# Reading a minibinder's interface with 12257_t:CDS:1

The target was 12257_t:CDS:1 from Glomeromycetes, possibly a single domain of that protein: MPDIDLNFIIRGDGVDGIFTLSVDNGKSVEFLKNEIRTNQRNLNKFDLYKNFSQSNNALVSTLRNPVTPDERQGRLMVPQEKISEYFTVLDIHALRENPPYLPEDGEIGPINVIIYPSAE

The starting design was a 73-residue minibinder: MRRYSEEELLRIVERLQKRYPALWRIYRRIRNFLQRLLQRRISRRVRRIIEGMHEMLDRIFEPILIFLAEAEA

This is the structural model for those sequences.
């Protein structure tokens, strides 16, 4: 299966902190977490949540100042599950309509996955 | 239980989007509406309900696509 490109944000970062990883969605969420650790050397313990919203600015603002203080928005991505349990064919087709961040376009594609670092 | 690879399903989606544009437009309008609601500052409870509706939409729409693809074969 060809790789899919996913946009990530760590809670607390601004839109300039969005990053993209190409992933094989037949791999586990645990495999994805290991790829993230390679890319983001300061992350040790964290959870991944599938994001459903389209507006990156609204998401960044809400993550920084949530309506419910301890809210984690989105769907928890369970490490033992395959990525494809969270990003199905319909999600992949939607990604093709809203591609990952591409600097030459000047637009930032939607954030697909939220990273919630665990305390300390 | 899946009889189609992801690549086959993507080709089916692309074909059916062209063949049934009104159906795809309805799906896209509902999906976009739910995503716009999630952009608003809403409570945790309301957010989880809307996220659940989004997941339910895809659970309903995917079998419809597979049925249409099989009916064409």
């Amino acid at each position: 299966m060809p790789d899919i490109d996913l946009n990530f944000i760590i809670r607390g970062d601004g839109v300039d902190g969005i990053f993209t990883l190409s992933v094989d969605n037949g791999k586990s969420v645990e495999f994805l977490k290991n790829e993230i650790r390679t890319n983001q050397r300061n992350l040790n313990k964290f959870d991944l949540y599938k994001n459903f919203s389209q507006s990156n600015n609204a998401l960044v603002s809400t993550l920084r100042n949530p309506v419910t203080p301890d809210e984690r928005q989105g769907r928890l991505m369970v490490p033992q599950e395959k990525i494809s349990e969270y990003f199905t064919v319909l999600d992949i087709h939607a990604l093709r309509e809203n591609p990952p961040y591409l600097p030459e376009d000047g637009e930032i594609g939607p954030i697909n996955v939220i990273i919630y670092p665990s305390a300390e | 239980m899946r009889r189609y690879s992801e690549e086959e399903l993507l080709r089916i989606v692309e074909r059916l989007q062209k063949r049934y544009p009104a159906l795809w437009r309805i799906y896209r309008r509902i999906r976009n509406f739910l995503q716009r609601l999630l952009q608003r500052r809403i409570s945790r409870r309301v957010r989880r309900i809307i996220e659940g509706m989004h997941e339910m939409l895809d659970r309903i729409f995917e079998p419809i696509l597979i049925f249409l693809a099989e009916a064409e074969a």

The site had a helical side, where the target's hydrophobic V89, L90 and I92 lay among D91, H93, R96 and E97, with M1 and N25 nearby. Its other side consisted of target loops carrying F52 to S55, N65 to V67 and E71 to R75. The binder spanned both sides with three helices.

All structures and outcomes described here were predicted by a model, and none was checked by experiment. Each variant was made by mutating the running best binder, initially the starting design.

## The target's helical side and N-terminus

The first variant combined R28E, R41P, D58N and E62A and was predicted to diminish binding. Binder R28 had formed a salt bridge with target E97, and binder R41 a hydrogen bond to the backbone of target N65. On helix 3, D58 had rested against target L90, which E62 only grazed. Charge reversal at 28 or a rigid proline at 41 may have hurt, but the variant had no reliable bound structure to show this.

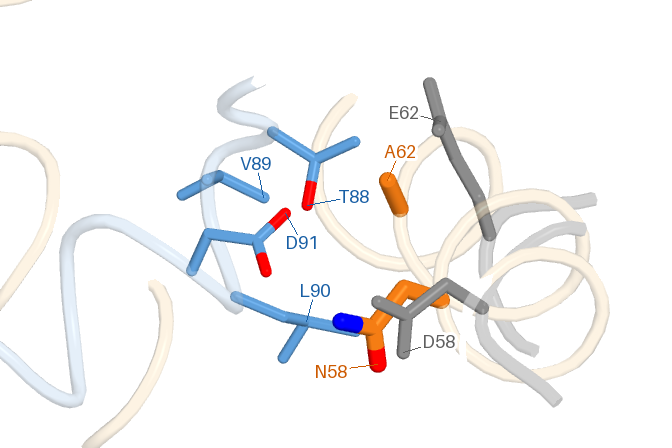
Binder mutations D58N and E62A are shown near target L90 and D91, with old side chains gray, new ones orange and target residues blue. Dashes in these pictures mark polar contacts in a single prediction; the text follows the consensus of the predictions, so the two can differ.

E6A alone left the design less likely to bind, by the model. From helix 1, binder E6 had lain against target M1 and V89 and hydrogen-bonded to target N25. Alanine lacks both the reach and the polar tip, a plausible cause, although its own contacts were uncertain.

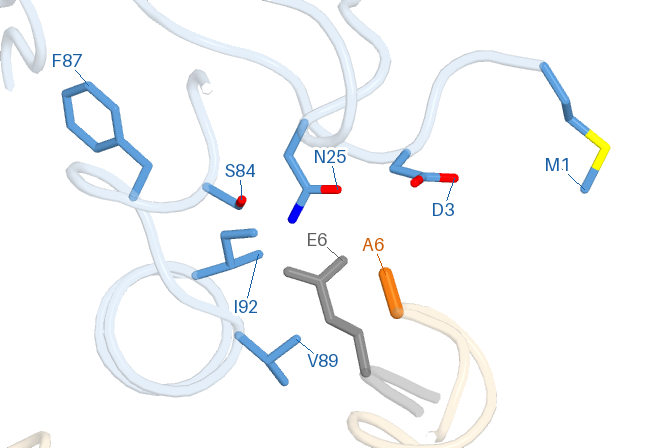
Binder mutation E6A is shown with target M1, N25 and V89.

L65V, on helix 3, was predicted to diminish binding. The leucine had only brushed target L90 and the variant could not be placed reliably, so contacts explained little. Valine's lower preference for helices may have mattered.

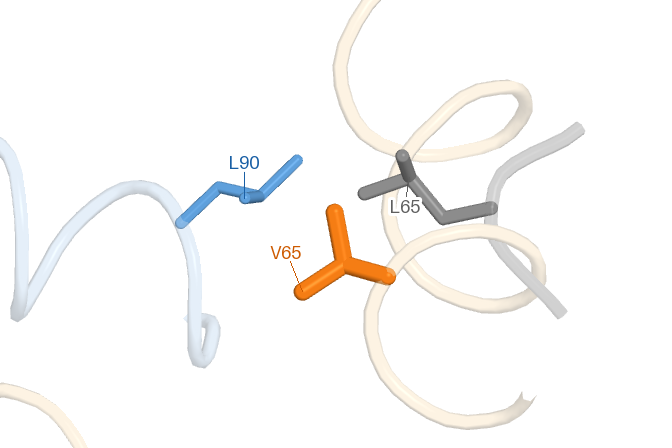
Binder mutation L65V is shown beside target L90.

## From target M1 across to the loops

With E6K, L38H, E51R and E55D, the design was far less likely to bind, by the model. Binder L38, E51 and E55 had all surrounded target F52, and E55 had also paired with target R75. The new arrangement was unresolved, but disturbing this cluster while reversing a charge near target M1 may have weakened separate parts of the interface at once.

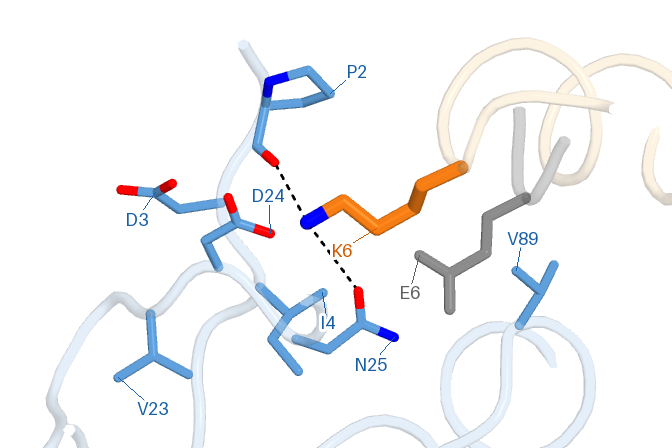
Binder mutation E6K is shown with target D3, N25 and V89.

A variant carrying E6W, E7W, H54R and F61M was predicted to diminish binding. Bulky tryptophans replaced the glutamates near target M1, while the helix 3 mutations altered the ring contacts of binder H54 with target F52 and binder F61 with target L90. No dependable complex emerged, and no single mutation could be blamed.

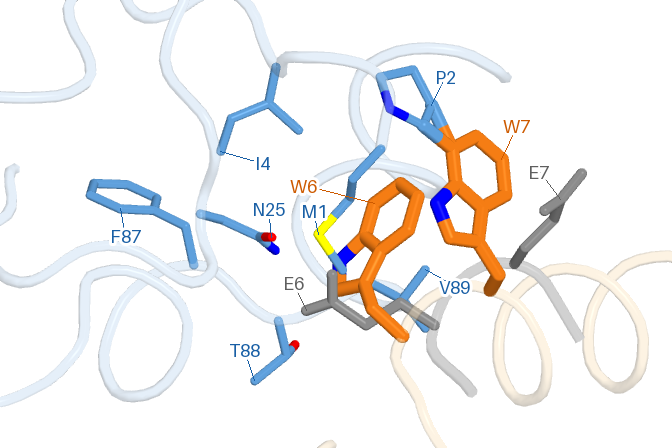
Binder mutations E6W and E7W are shown with target M1, N25 and V89.

R41D, I42L, S43H and E51K together were predicted to diminish binding sharply. In the binder's loop, R41 had held the backbone of target N65 and leaned on target V67, which I42 and S43 scarcely reached. Binder E51 had hydrogen-bonded to the backbone of target G74. The charge reversals seemed the likeliest culprits, since they also exchanged hydrogen-bond donors and acceptors, though the new contacts were unknown.

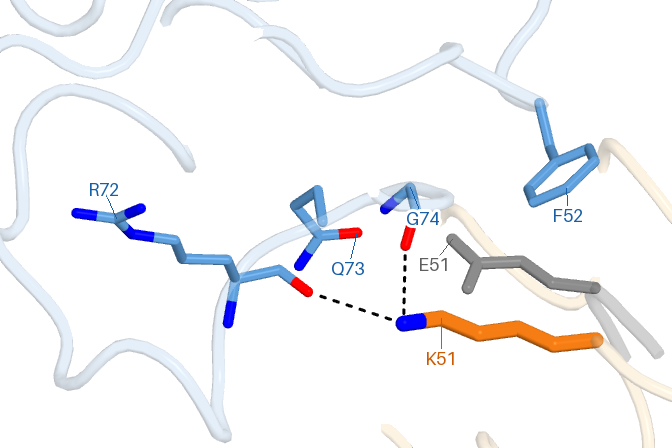
Binder mutation E51K is shown with target F52, Q73 and G74.

The combination of E7H, E14Q, L38V and E51Q was much less likely to bind, by the model. Binder E7 had hardly met target M1, but E14 had formed a salt bridge with target R96, which neutral glutamine cannot do. Beside target F52, the variant shortened binder L38 and neutralized E51. Any of these losses could have contributed, and the bound geometry remained unclear.

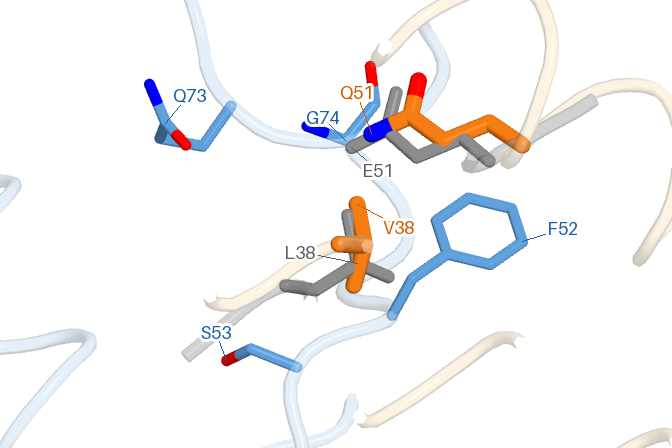
Binder mutations E51Q and L38V are shown with target F52, S53 and G74.

## Target Q54 and the neighboring surface

Q35N, on helix 2, was predicted to diminish binding. Binder Q35 had lain along target Q54 and hydrogen-bonded to it. Asparagine keeps the amide on a side chain one carbon shorter, so lost reach or a poorer fit to the helix could explain the result, though no trustworthy structure confirmed either.

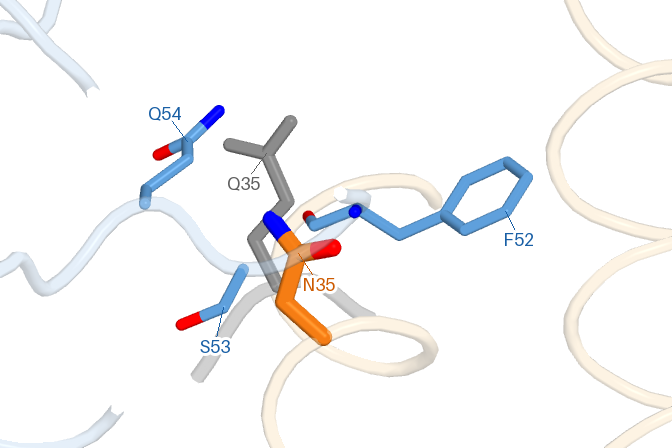
Binder mutation Q35N is shown with target F52, S53 and Q54.

By the model, Y27F, Q35Y, E55M and L65I made the design less likely to bind. Binder Y27 had contacted target L90, as had L65 marginally. The other mutations removed the amide that bonded to target Q54 and the acid that paired with target R75. The new side chains could not be located with confidence, but greater hydrophobicity apparently did not compensate.

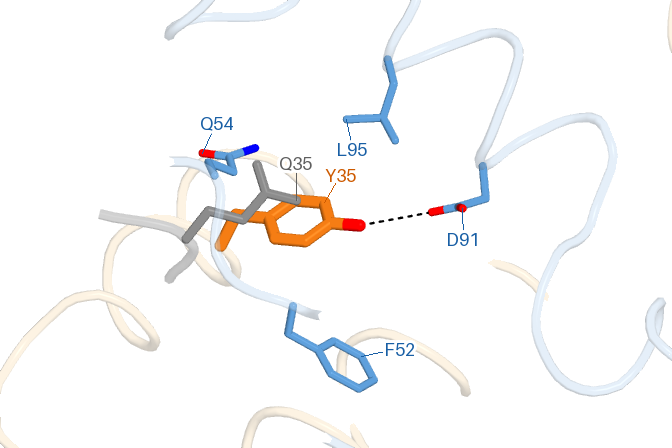
Binder mutation Q35Y is shown with target F52, Q54 and D91.

## Where binder helices 1 and 3 meet the target

E6M, E7D, R44G and E62A were jointly predicted to diminish binding. Methionine could not be expected to keep binder E6's hydrogen bond to target N25, and glycine removed the side chain that had rested on target E71, perhaps also loosening helix 3. Binder E7 and E62 had made only glancing contacts. How this variant would sit was uncertain.

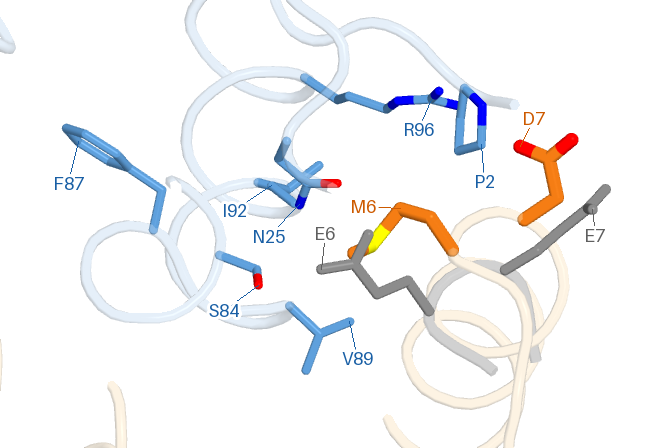
Binder mutations E6M and E7D are shown with target P2, N25 and V89.

On its own, E51R made the design less likely to bind, by the model. The glutamate had fitted against target F52 and G74, accepting a hydrogen bond from the G74 backbone. Arginine is longer, positive and a donor, so it probably suited this spot poorly, although its placement was unresolved. The larger loss when E51R came with E6K, L38H and E55D suggested that those companions had added harm.

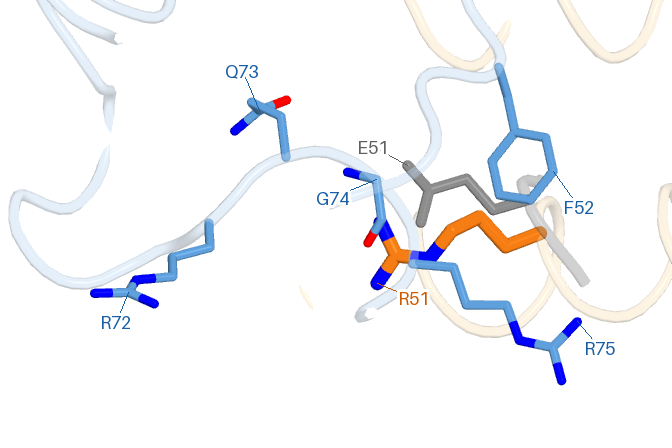
Binder mutation E51R is shown with target F52, G74 and R75.

The set E7Q, L10M, E55Y and D58G was predicted to diminish binding greatly. Binder E7 had been peripheral, whereas L10 had nestled against target V89 and I92, E55 had paired with target R75, and D58 had touched target L90. With no credible complex to inspect, altered hydrophobic fit, a lost salt bridge and a flexible glycine within helix 3 all remained possible causes.

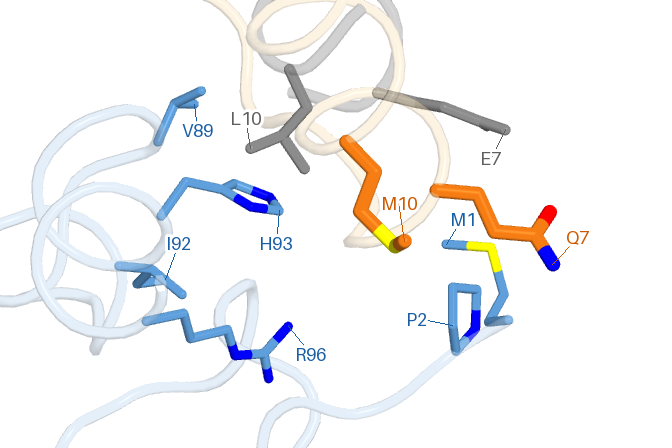
Binder mutations L10M and E7Q are shown with target M1, V89 and I92.

## The target's F52 to S55 loop

Q39D, near the end of helix 2, was predicted to boost binding greatly. Binder Q39 had simply rested on target S55. The aspartate lay against both Q54 and S55 of the target and hydrogen-bonded to their backbone, while binder Q35 gained a hydrogen bond to the backbone of target F52. A short carboxylate side chain suits a loop's exposed NH groups, and probably anchored this one. The variant became the running best.

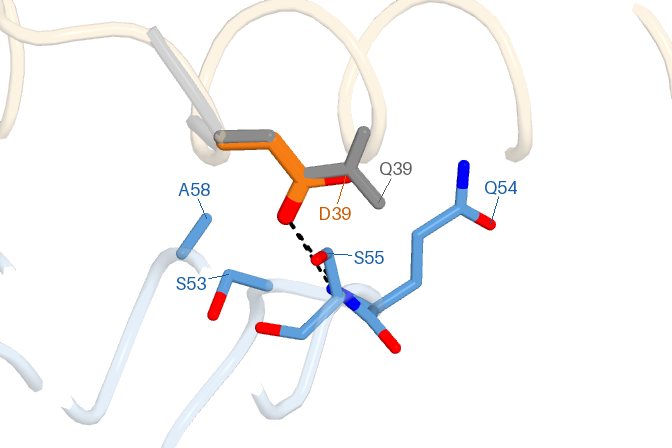
Binder mutation Q39D is shown with target S53, Q54 and S55.

Adding E6D, R36L, L38M and E62F left the design far less likely to bind, by the model, and they were not kept. Binder E6 had still reached target M1 and N25, and L38 had sat against target F52 and S53. Binder R36 had only skimmed target Q54, as E62 had target T88 and L90. A shortened acid at 6 or a reshaped side chain at 38 may have spoiled the fit, but the new contacts could not be established.

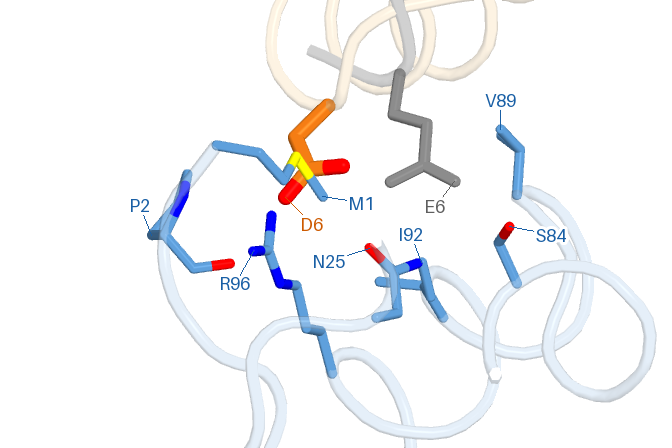
Binder mutation E6D is shown near target M1 and N25, with the variant overlaid on the earlier design's pose.

## Around target L90, D91 and H93

Q17E, W24F, I42L and D58N were predicted to boost binding, and all were carried into the running best. Binder D58 had sat close to the like charge of target D91, whereas N58 hydrogen-bonded to it and kept the contact with target L90. Binder E17 retained a hydrogen bond to target H93 but traded one with target E97 for a like-charge approach. Binder F24 stayed against target H93 and lost target L90, while binder L42 remained marginal.

Elsewhere, binder V13 gained contact with target V89, binder E14 regained its salt bridge with target R96, and binder R31 switched from target D91 to E97. Binder Q35 lost its bond to target F52 and its close fit against target Q54. Relief of repulsion at 58 was an attractive explanation, but D58N was never tested alone, and both it and I42L had appeared in rejected combinations.

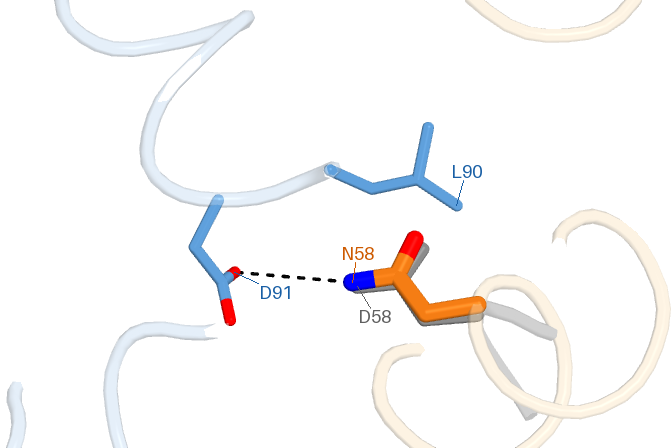
Binder mutation D58N is shown with target L90 and D91.

F61M left the design about as likely to bind, by the model, so the running best kept F61. The helix 3 phenylalanine had pressed against target L90, while methionine hardly reached it, suggesting that this contact contributed little here.

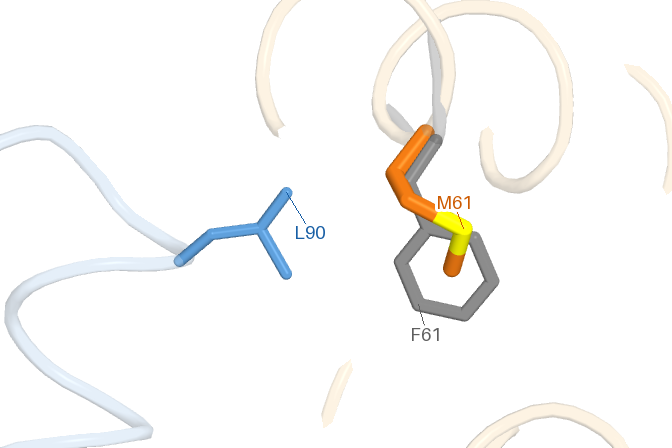
Binder mutation F61M is shown beside target L90.

## The whole interface

The overall best carried Q17E, W24F, Q39D, I42L and D58N and was far more likely to bind than the starting design, by the model, with a confidently predicted interface.

Its sequence was: MRRYSEEELLRIVERLEKRYPALFRIYRRIRNFLQRLLDRRLSRRVRRIIEGMHEMLNRIFEPILIFLAEAEA

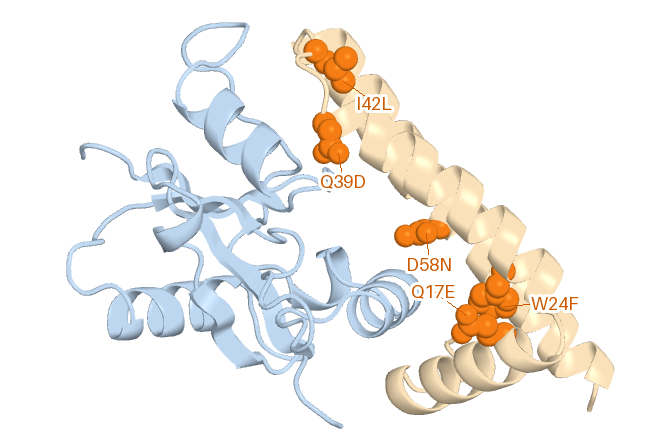
The final complex is shown with the target pale blue, the binder pale orange and side chains that differ from the start as orange spheres.

The predictions most clearly favored aspartate at binder position 39, facing the backbone of target Q54 and S55. Single mutations also supported keeping glutamate at 6, for target N25, and at 51, for target F52 and G74. A neutral amide at 58, beside target D91, was favored only as part of a group.

The preferred design covered target V89, L90 and I92 with hydrophobic side chains at binder positions 9, 10 and 13, and flanked target F52 with binder L38 and H54. It also matched charges, with binder E14 against target R96, binder R28 and R31 against target E97, binder R47 against target E71, and binder E55 against target R75. None of these contributions was isolated.

The predictions argued against a positive charge at binder position 51, against shortening E6, Q35 or L65, and against combinations that replaced L38, R41 or E55. Position 61 was more forgiving, accepting either phenylalanine or methionine in the best design.